Student: The target is a cellulose binding domain-containing protein from Streptomyces, possibly just one domain: MEADRLVAGRNQADITDTNTGSRPVTGWSVHHALPGGVTVANRWNAVADPSRPAATVHNASYNGSLAPGTSTTWGMTLDGDDRELGTLLCTAS

The starting antibody Fv is: VH: EVQLLESGGGLEQPGGSLRLSCVVSGFTISDYKMNWVRQAPGKGLEWVAIILDGTDRTYHADSVKGRFTISRDDSKNTLFLQMNNLRAEDTAVYYCTTLNNNDGENGTDFWGQGTLVTVSS VL: DIVMTQSPLSLPVSPGEPASISCRSTQSVQYSPGKVLDWYLQKPGQSPQLLIYLASMRASGVPDRFSGSGSGTYFTLKISRVEAEDFGVYYCVQNFQRPYTFGQGTKLEIK

The two are predicted to dock like this:
């Protein structure tokens, strides 16, 4: 599984998760790093991990199943000082 | 079983001070953006201040900047609003609230019942 | 500051009838695709409660007779059939940009 940022915006991140393996998956999660003092304001197509809501999301109820080579897209808006979010570091599993 | 209980409201003179408290049970306040929102009698809602989740960063409406300070004590799971140099236009019910609180698929919010602040000469 | 203007300010309606409330902002409250516009209901004697977030998503426990739509600077809340528990004051709010700002409210009241 790989997660790549589609759009670099001042207060928005759009991320594409791709199943790069040879077998279907039925769920995914992404750990994302945010700059200090920046938090998630809103998110769509992904659910905050209750134990790590500021740093980890998992699939929604409707987008966890991915065939090999297929993708899904999720995103979030950010809150904090007017910092531009540059490269968002993501680790997918 | 989520509960937000505001206290500290009351009658004060212009130029006076009050400290509002909001004791929270059922969730950890440092995991949520916490807000104060006020409503003058017979009027609409006005955002006052926010403290961000996981940080000490705070932001205030221009109408209260320099006079009001939002803060929290994570060990007591309590949100505060220190109100200095009160003015008549600060008269309102003050709500402690998460506002919009969604996990990405299920939106919810938590609000206290409010505490009345009356500023009159 | 982003000014939120609601219309109408007062909406008399009979139970069973539809209702529609609009909210207009002085500038876009939309990232693509994030539409950062929420709707709240304050019933008489109660604290406000979230109805709609991200313009069109129903909050937990909100019945499907409530729907939200819109984009950019113009948003609409619709109630397909008004019920007795729906009366109160409806507010739109943007949390796109601080200061967060509410519309002035729409009072839904019995005709």
């Amino acid at each position: 599984m790989e997660a790549d940022r589609l759009v670099a915006g001042r207060n928005q991140a759009d991320i594409t998760d791709t199943n790069t393996g040879s077998r279907p998956v039925t769920g995914w999660s992404v750990h994302h790093a945010l700059p200090g003092g920046v938090t998630v304001a809103n998110r769509w197509n992904a659910v905050a991990d209750p134990s790590r809501p500021a740093a980890t999301v998992h699939n929604a109820s409707y987008n966890g199943s991915l065939a090999p080579g297929t993708s899904t897209t999720w995103g979030m808006t950010l809150d904090g000082d007017d910092r531009e979010l540059g490269t968002l570091l993501c680790t997918a599993s | 079983e989520v509960q937000l209980l505001e206290s500290g409201g009351g009658l004060e003179q212009p130029g006076g001070s009050l400290r509002l408290s909001c004791v929270v049970s059922g969730f950890t306040i440092s995991d949520y953006k916490m807000n104060w929102v006020r409503q003058a009698p017979g009027k609409g809602l006005e955002w006052v201040a926010i403290i961000l989740d996981g940080t000490d960063r705070t932001y205030h409406a221009d109408s209260v900047k320099g006079r009001f300070t939002i803060s929290r004590d994570d060990s007591k799971n309590t949100l505060f609003l220190q109100m200095n140099n009160l003015r008549a236009e600060d008269t309102a019910v003050y709500y402690c609230t998460t506002l919009n609180n969604n996990d990405g698929e299920n939106g919810t919010d938590f609000w206290g019942q409010g505490t009345l602040v009356t500023v009159s000469s | 500051d982003i000014v939120m203007t609601q219309s109408p300010l007062s909406l008399p309606v009979s139970p069973g009838e539809p209702a529609s409330i609009s909210c207009r902002s002085t500038q876009s409250v939309q990232y693509s695709p994030g539409k950062v516009l929420d709707w709240y209901l304050q019933k008489p004697g109660q604290s406000p409660q979230l109805l709609i977030y991200l313009a069109s998503m129903r909050a937990s426990g909100v019945p499907d007779r409530f729907s939200g739509s819109g984009s950019g600077t113009y948003f609409t809340l619709k109630i397909s059939r008004v019920e007795a528990e729906d009366f109160g004051v409806y507010y739109c709010v943007q949390n796109f940009q601080r200061p967060y700002t509410f519309g002035q409210g729409t009072k839904l009241e019995i005709k």

Tutor: Every structure and outcome here is a computed prediction, untested by experiment.

Student: Numbering each chain sequentially, the first swap is heavy-chain T55A in CDR-H2, where threonine rests against target G37. How does it fare?

Tutor: It ranks worse than the start, which stays the incumbent. No reliable pose emerges, so I can only infer that alanine is too small to fill that spot.

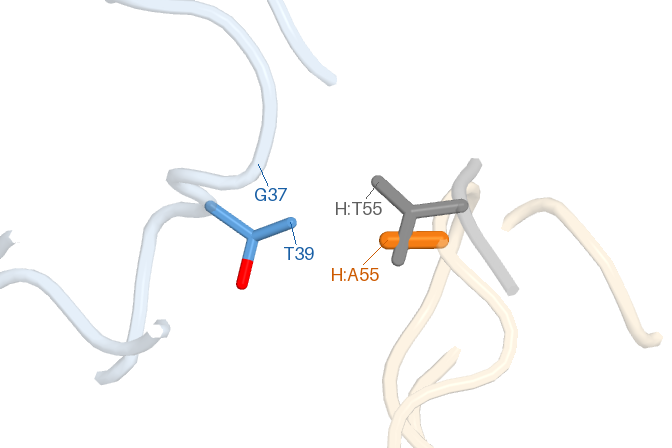
Heavy-chain T55A near target G37 and T39, with the old side chain gray, the new one orange and target residues blue. Throughout, dashed lines are the polar contacts of just the one model drawn; some don't hold up in repeat predictions, and the text doesn't count them.

Student: Nearby, heavy-chain R57 forms a salt bridge with target D81. What about R57K?

Tutor: The swap is predicted to be tolerated, with no gain, so arginine stays. Lysine lies against target G80 instead, suggesting that the salt bridge is dispensable.

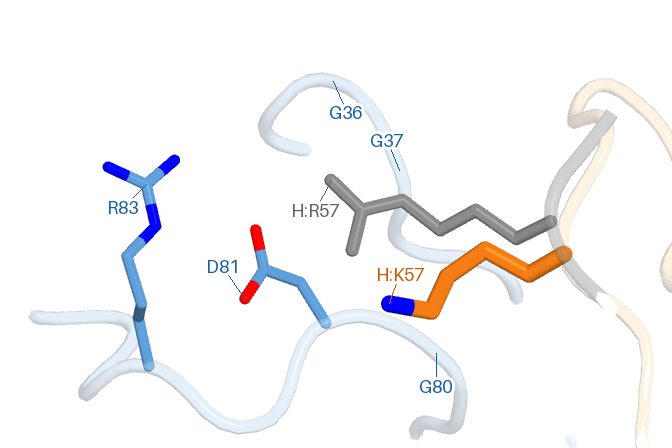
Heavy-chain R57K with target G37, G80 and D81.

Student: In the same loop, heavy-chain L52 leans on target D79. And L52Y?

Tutor: That is predicted to destabilize the complex, and leucine remains. The design has no trustworthy pose to inspect, though the ring may be too bulky here.

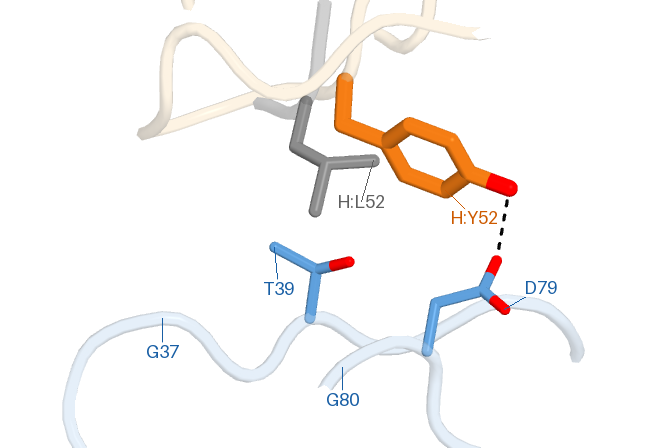
Heavy-chain L52Y with target T39, D79 and G80.

Student: Light-chain Y100, in CDR-L3, only grazes target D79. What does Y100K do?

Tutor: The ranking hardly moves, so it is not kept. Despite its positive charge, lysine finds no lasting partner on the target. Elsewhere, heavy-chain N102 gains contacts with target N42 and R43 while heavy-chain K33 loses its hydrogen bond to target T39, changes that may offset each other.

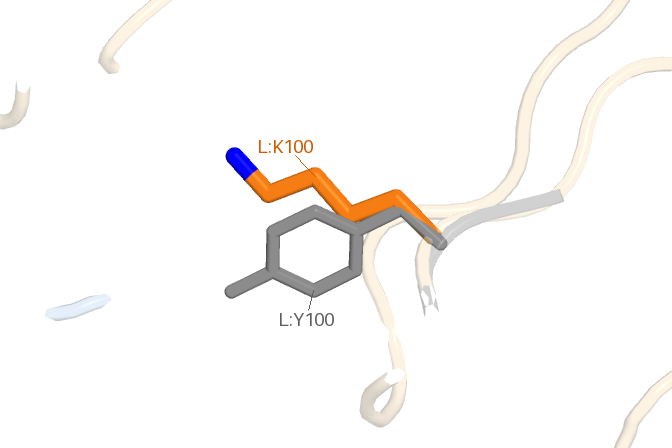
Light-chain Y100K, with the old binder laid onto the new pose and no target residue near enough to draw.

Student: In CDR-L1, light-chain Y31 hydrogen-bonds to target N11 and touches Q12 and T77. How does Y31F compare?

Tutor: Predicted affinity increases, making this the incumbent. Without the hydroxyl, the ring settles against target V7, Q12, A13, D14 and W44, and light-chain S32 trades a hydrogen bond with target Q12 for one with D14. The ring's new seat, on a partly nonpolar patch, probably outweighs the lost bond to N11.

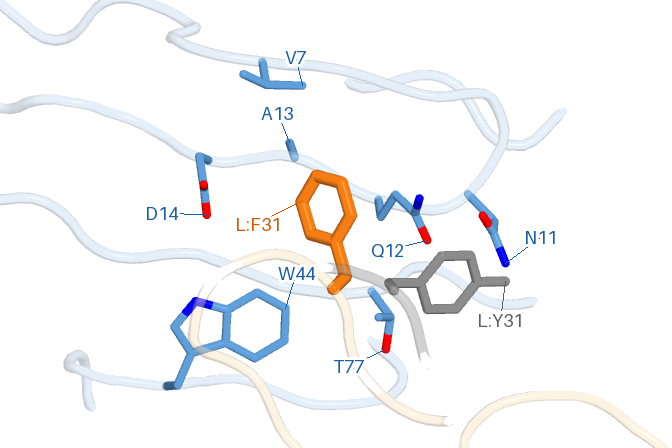
Light-chain Y31F with target V7, N11, Q12, A13, D14, W44 and T77.

Student: Light-chain P33 now just brushes target W44. What happens with P33D?

Tutor: It is predicted to stabilize the complex and joins F31 in the incumbent. Aspartate hydrogen-bonds to target N45, which proline's side chain cannot do. That plausibly explains the gain, although removing proline may also relax the loop.

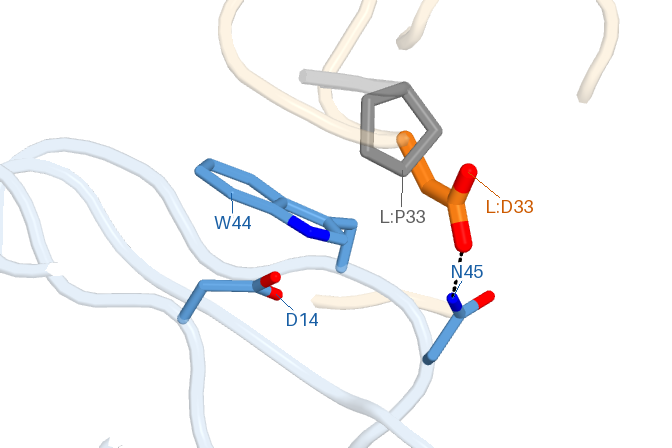
Light-chain P33D with target D14, W44 and N45.

Student: Further along CDR-L1, light-chain V36 sits against target N42. And V36I?

Tutor: It ranks about level, so valine stays. Isoleucine keeps N42 and reaches target W44, but light-chain F96 loses touch with target T77. The extra carbon seems to fit without adding much.

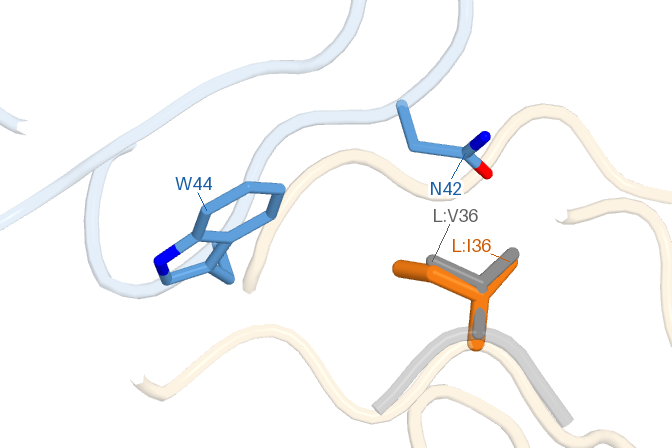
Light-chain V36I with target N42 and W44.

Student: Light-chain G34 makes only glancing contact with target W44. What about G34Y?

Tutor: It ranks far worse and is discarded. No dependable pose is found. A large ring may not fit, or the loop may need a backbone shape that favors glycine.

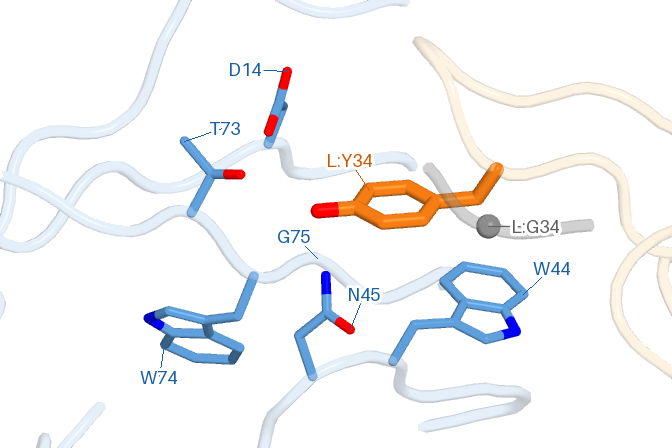
Light-chain G34Y with target W44, N45 and G75.

Student: In CDR-H3, heavy-chain G104 shares a backbone-to-backbone hydrogen bond with target R43. How does G104T do?

Tutor: Predicted affinity is essentially unchanged, and glycine stays. Threonine hydrogen-bonds to the backbone of target R43, N45 and A46 and touches Y62. These contacts bring no evident benefit, perhaps because burying polar groups costs their bonds to water.

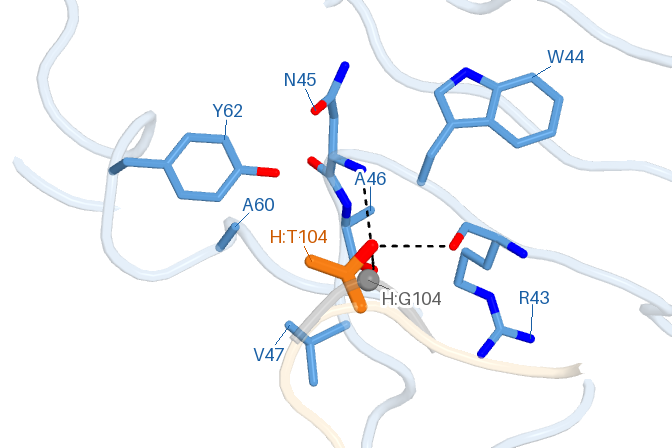
Heavy-chain G104T with target R43, N45, A46 and Y62.

Student: Back at light-chain Y100, still at the fringe of target D79, what does Y100D do?

Tutor: It is predicted to be advantageous and enters the incumbent alongside F31 and D33. Aspartate itself makes no steady target contact. However, heavy-chain K33 gains a salt bridge with target D79, light-chain N95 hydrogen-bonds to target N42, and heavy-chain D103 recovers a backbone bond with target A48 while losing a salt bridge to R43. The effect looks indirect. Since lysine brought no gain, simply removing tyrosine is probably not the explanation.

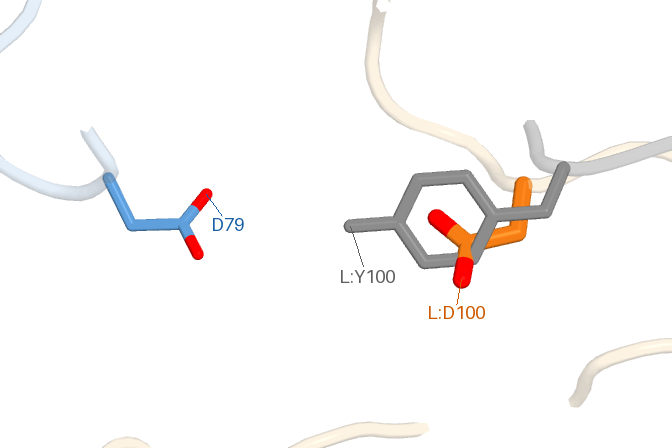
Light-chain Y100D with target D79.

Student: Light-chain G34 still skims target W44. What about the small swap G34A?

Tutor: Predicted affinity decreases, so glycine remains. Alanine meets W44, but light-chain V36 loses target N42 and light-chain F96 loses target T77. Even a methyl group appears to unsettle the neighbors.

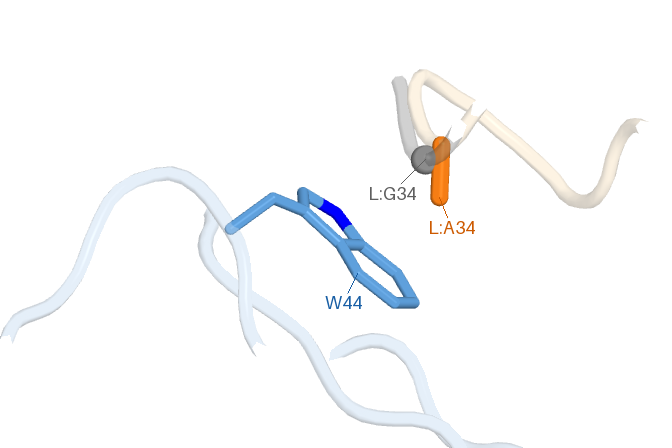
Light-chain G34A with target W44.

Student: And G34M, with a long, flexible side chain at that same light-chain position?

Tutor: This design ranks worse and is dropped. Methionine reaches target W44, G75, M76 and T77, yet light-chain F31, D33 and V36 lose their respective contacts with target W44, N45 and N42. All three replacements suggest that the loop sits best with no side chain here.

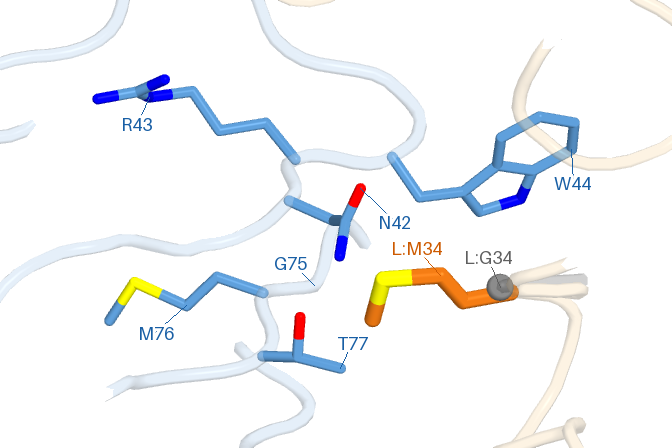
Light-chain G34M with target W44, G75, M76 and T77.

Student: Light-chain F31 lies against target V7, Q12, A13, D14 and W44. What if F31Y restores the tyrosine?

Tutor: The swap is predicted to be neutral, and phenylalanine stays. Tyrosine now occupies nearly the same patch, missing only V7, instead of returning to target N11. So the earlier gain probably reflects where the ring sits, and with the later swaps present either ring can sit there.

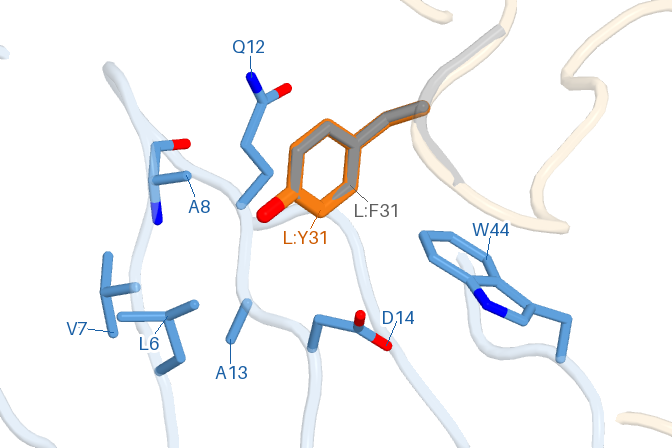
Light-chain F31Y with target V7, Q12, A13, D14 and W44.

Student: Next door, light-chain S32 hydrogen-bonds to target D14. How about S32H?

Tutor: The ranking is much the same, leaving serine in place. Histidine rests against D14 without the hydrogen bond, so either kind of contact seems adequate.

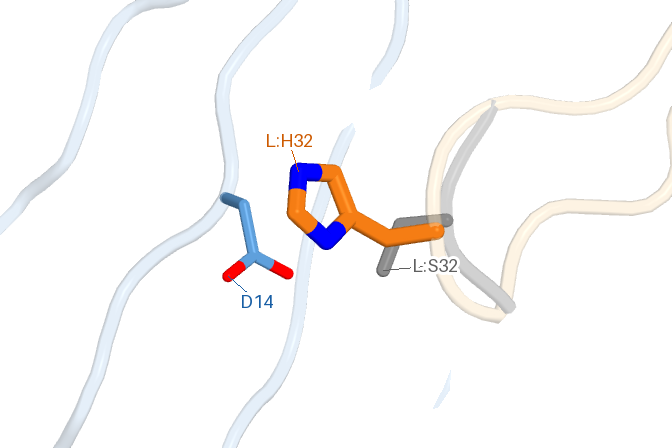
Light-chain S32H with target D14.

Student: Light-chain V36 still touches target N42. What does V36F do?

Tutor: It is predicted to be damaging, and valine is retained. The ring contacts target N42, W44 and T77, but light-chain D33 loses its bond to target N45 and light-chain F96 loses T77. Light-chain N95 now bonds to target N42 through backbone instead. There seems to be room for isoleucine, while a ring displaces its neighbors.

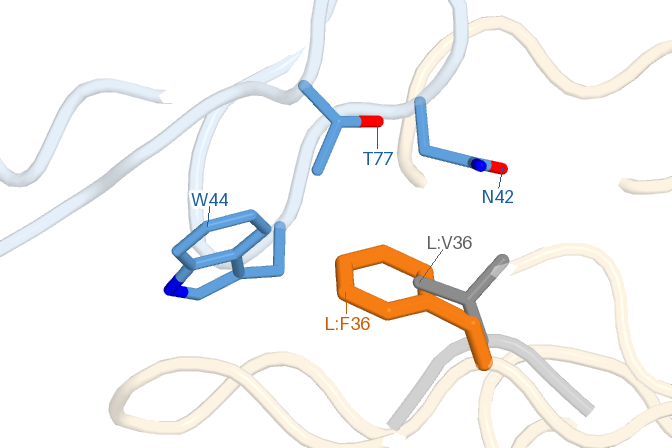
Light-chain V36F with target N42, W44 and T77.

Student: Heavy-chain L52 still leans on target D79. And L52P?

Tutor: It is predicted to be tolerated, without displacing the incumbent. Proline keeps the D79 contact. Heavy-chain K33 and D53 lose their hydrogen bonds to target T39, and K33 its salt bridge, but heavy-chain K33, T55 and Y59 gain packing that may compensate. Unlike tyrosine, this compact residue apparently fits.

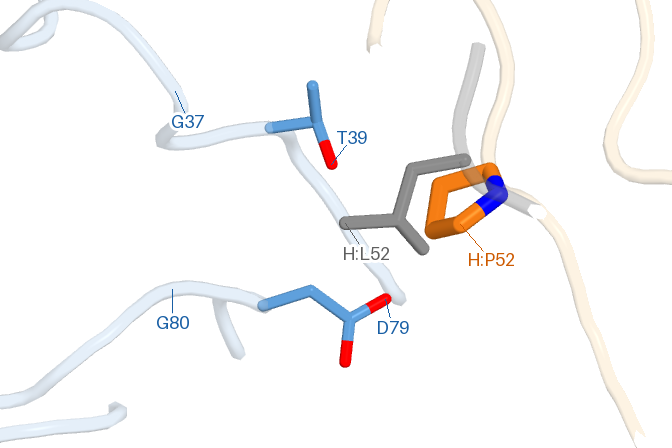
Heavy-chain L52P with target T39, D79 and G80.

Student: Which design is best overall?

Tutor: The one carrying light-chain Y31F/P33D/Y100D, which ranks far better than the start and has a confidently predicted interface: VH: EVQLLESGGGLEQPGGSLRLSCVVSGFTISDYKMNWVRQAPGKGLEWVAIILDGTDRTYHADSVKGRFTISRDDSKNTLFLQMNNLRAEDTAVYYCTTLNNNDGENGTDFWGQGTLVTVSS VL: DIVMTQSPLSLPVSPGEPASISCRSTQSVQFSDGKVLDWYLQKPGQSPQLLIYLASMRASGVPDRFSGSGSGTYFTLKISRVEAEDFGVYYCVQNFQRPDTFGQGTKLEIK

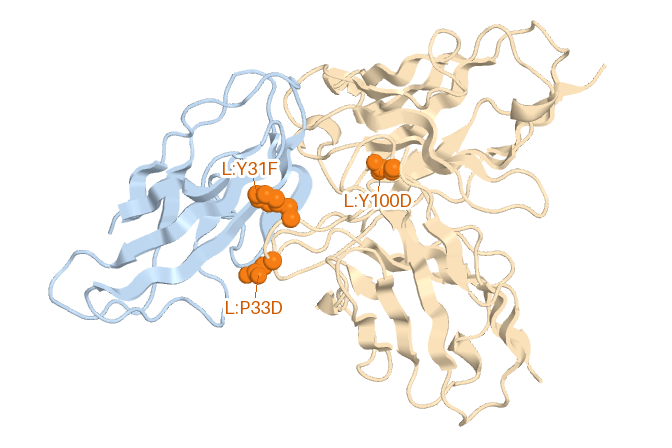
The whole final complex, with the target pale blue, the binder pale orange and side chains that differ from the start as orange spheres.

Student: So what does this target want from a binder?

Tutor: On the light chain, the predictions favor an aromatic ring at 31 against the target patch of V7, Q12, A13, D14 and W44, aspartate at 33 for target N45, glycine at 34, and valine or isoleucine at 36 beside target N42. Serine or histidine serves at 32, and aspartate at 100 seems to help indirectly.

On the heavy chain, they favor a compact nonpolar residue at 52, threonine over alanine at 55, and arginine or lysine at 57. In the best model, heavy-chain K33 and light-chain R98 form salt bridges with target D79, heavy-chain D53 bonds to target T39, and heavy-chain D103 and E105 hold the target loops around V47 and S61, though no swap tests these residues directly.

The predictions argue against any side chain at light-chain 34 and against rings at light-chain 36 or heavy-chain 52. Added contacts are worth little when they cost the neighbors theirs.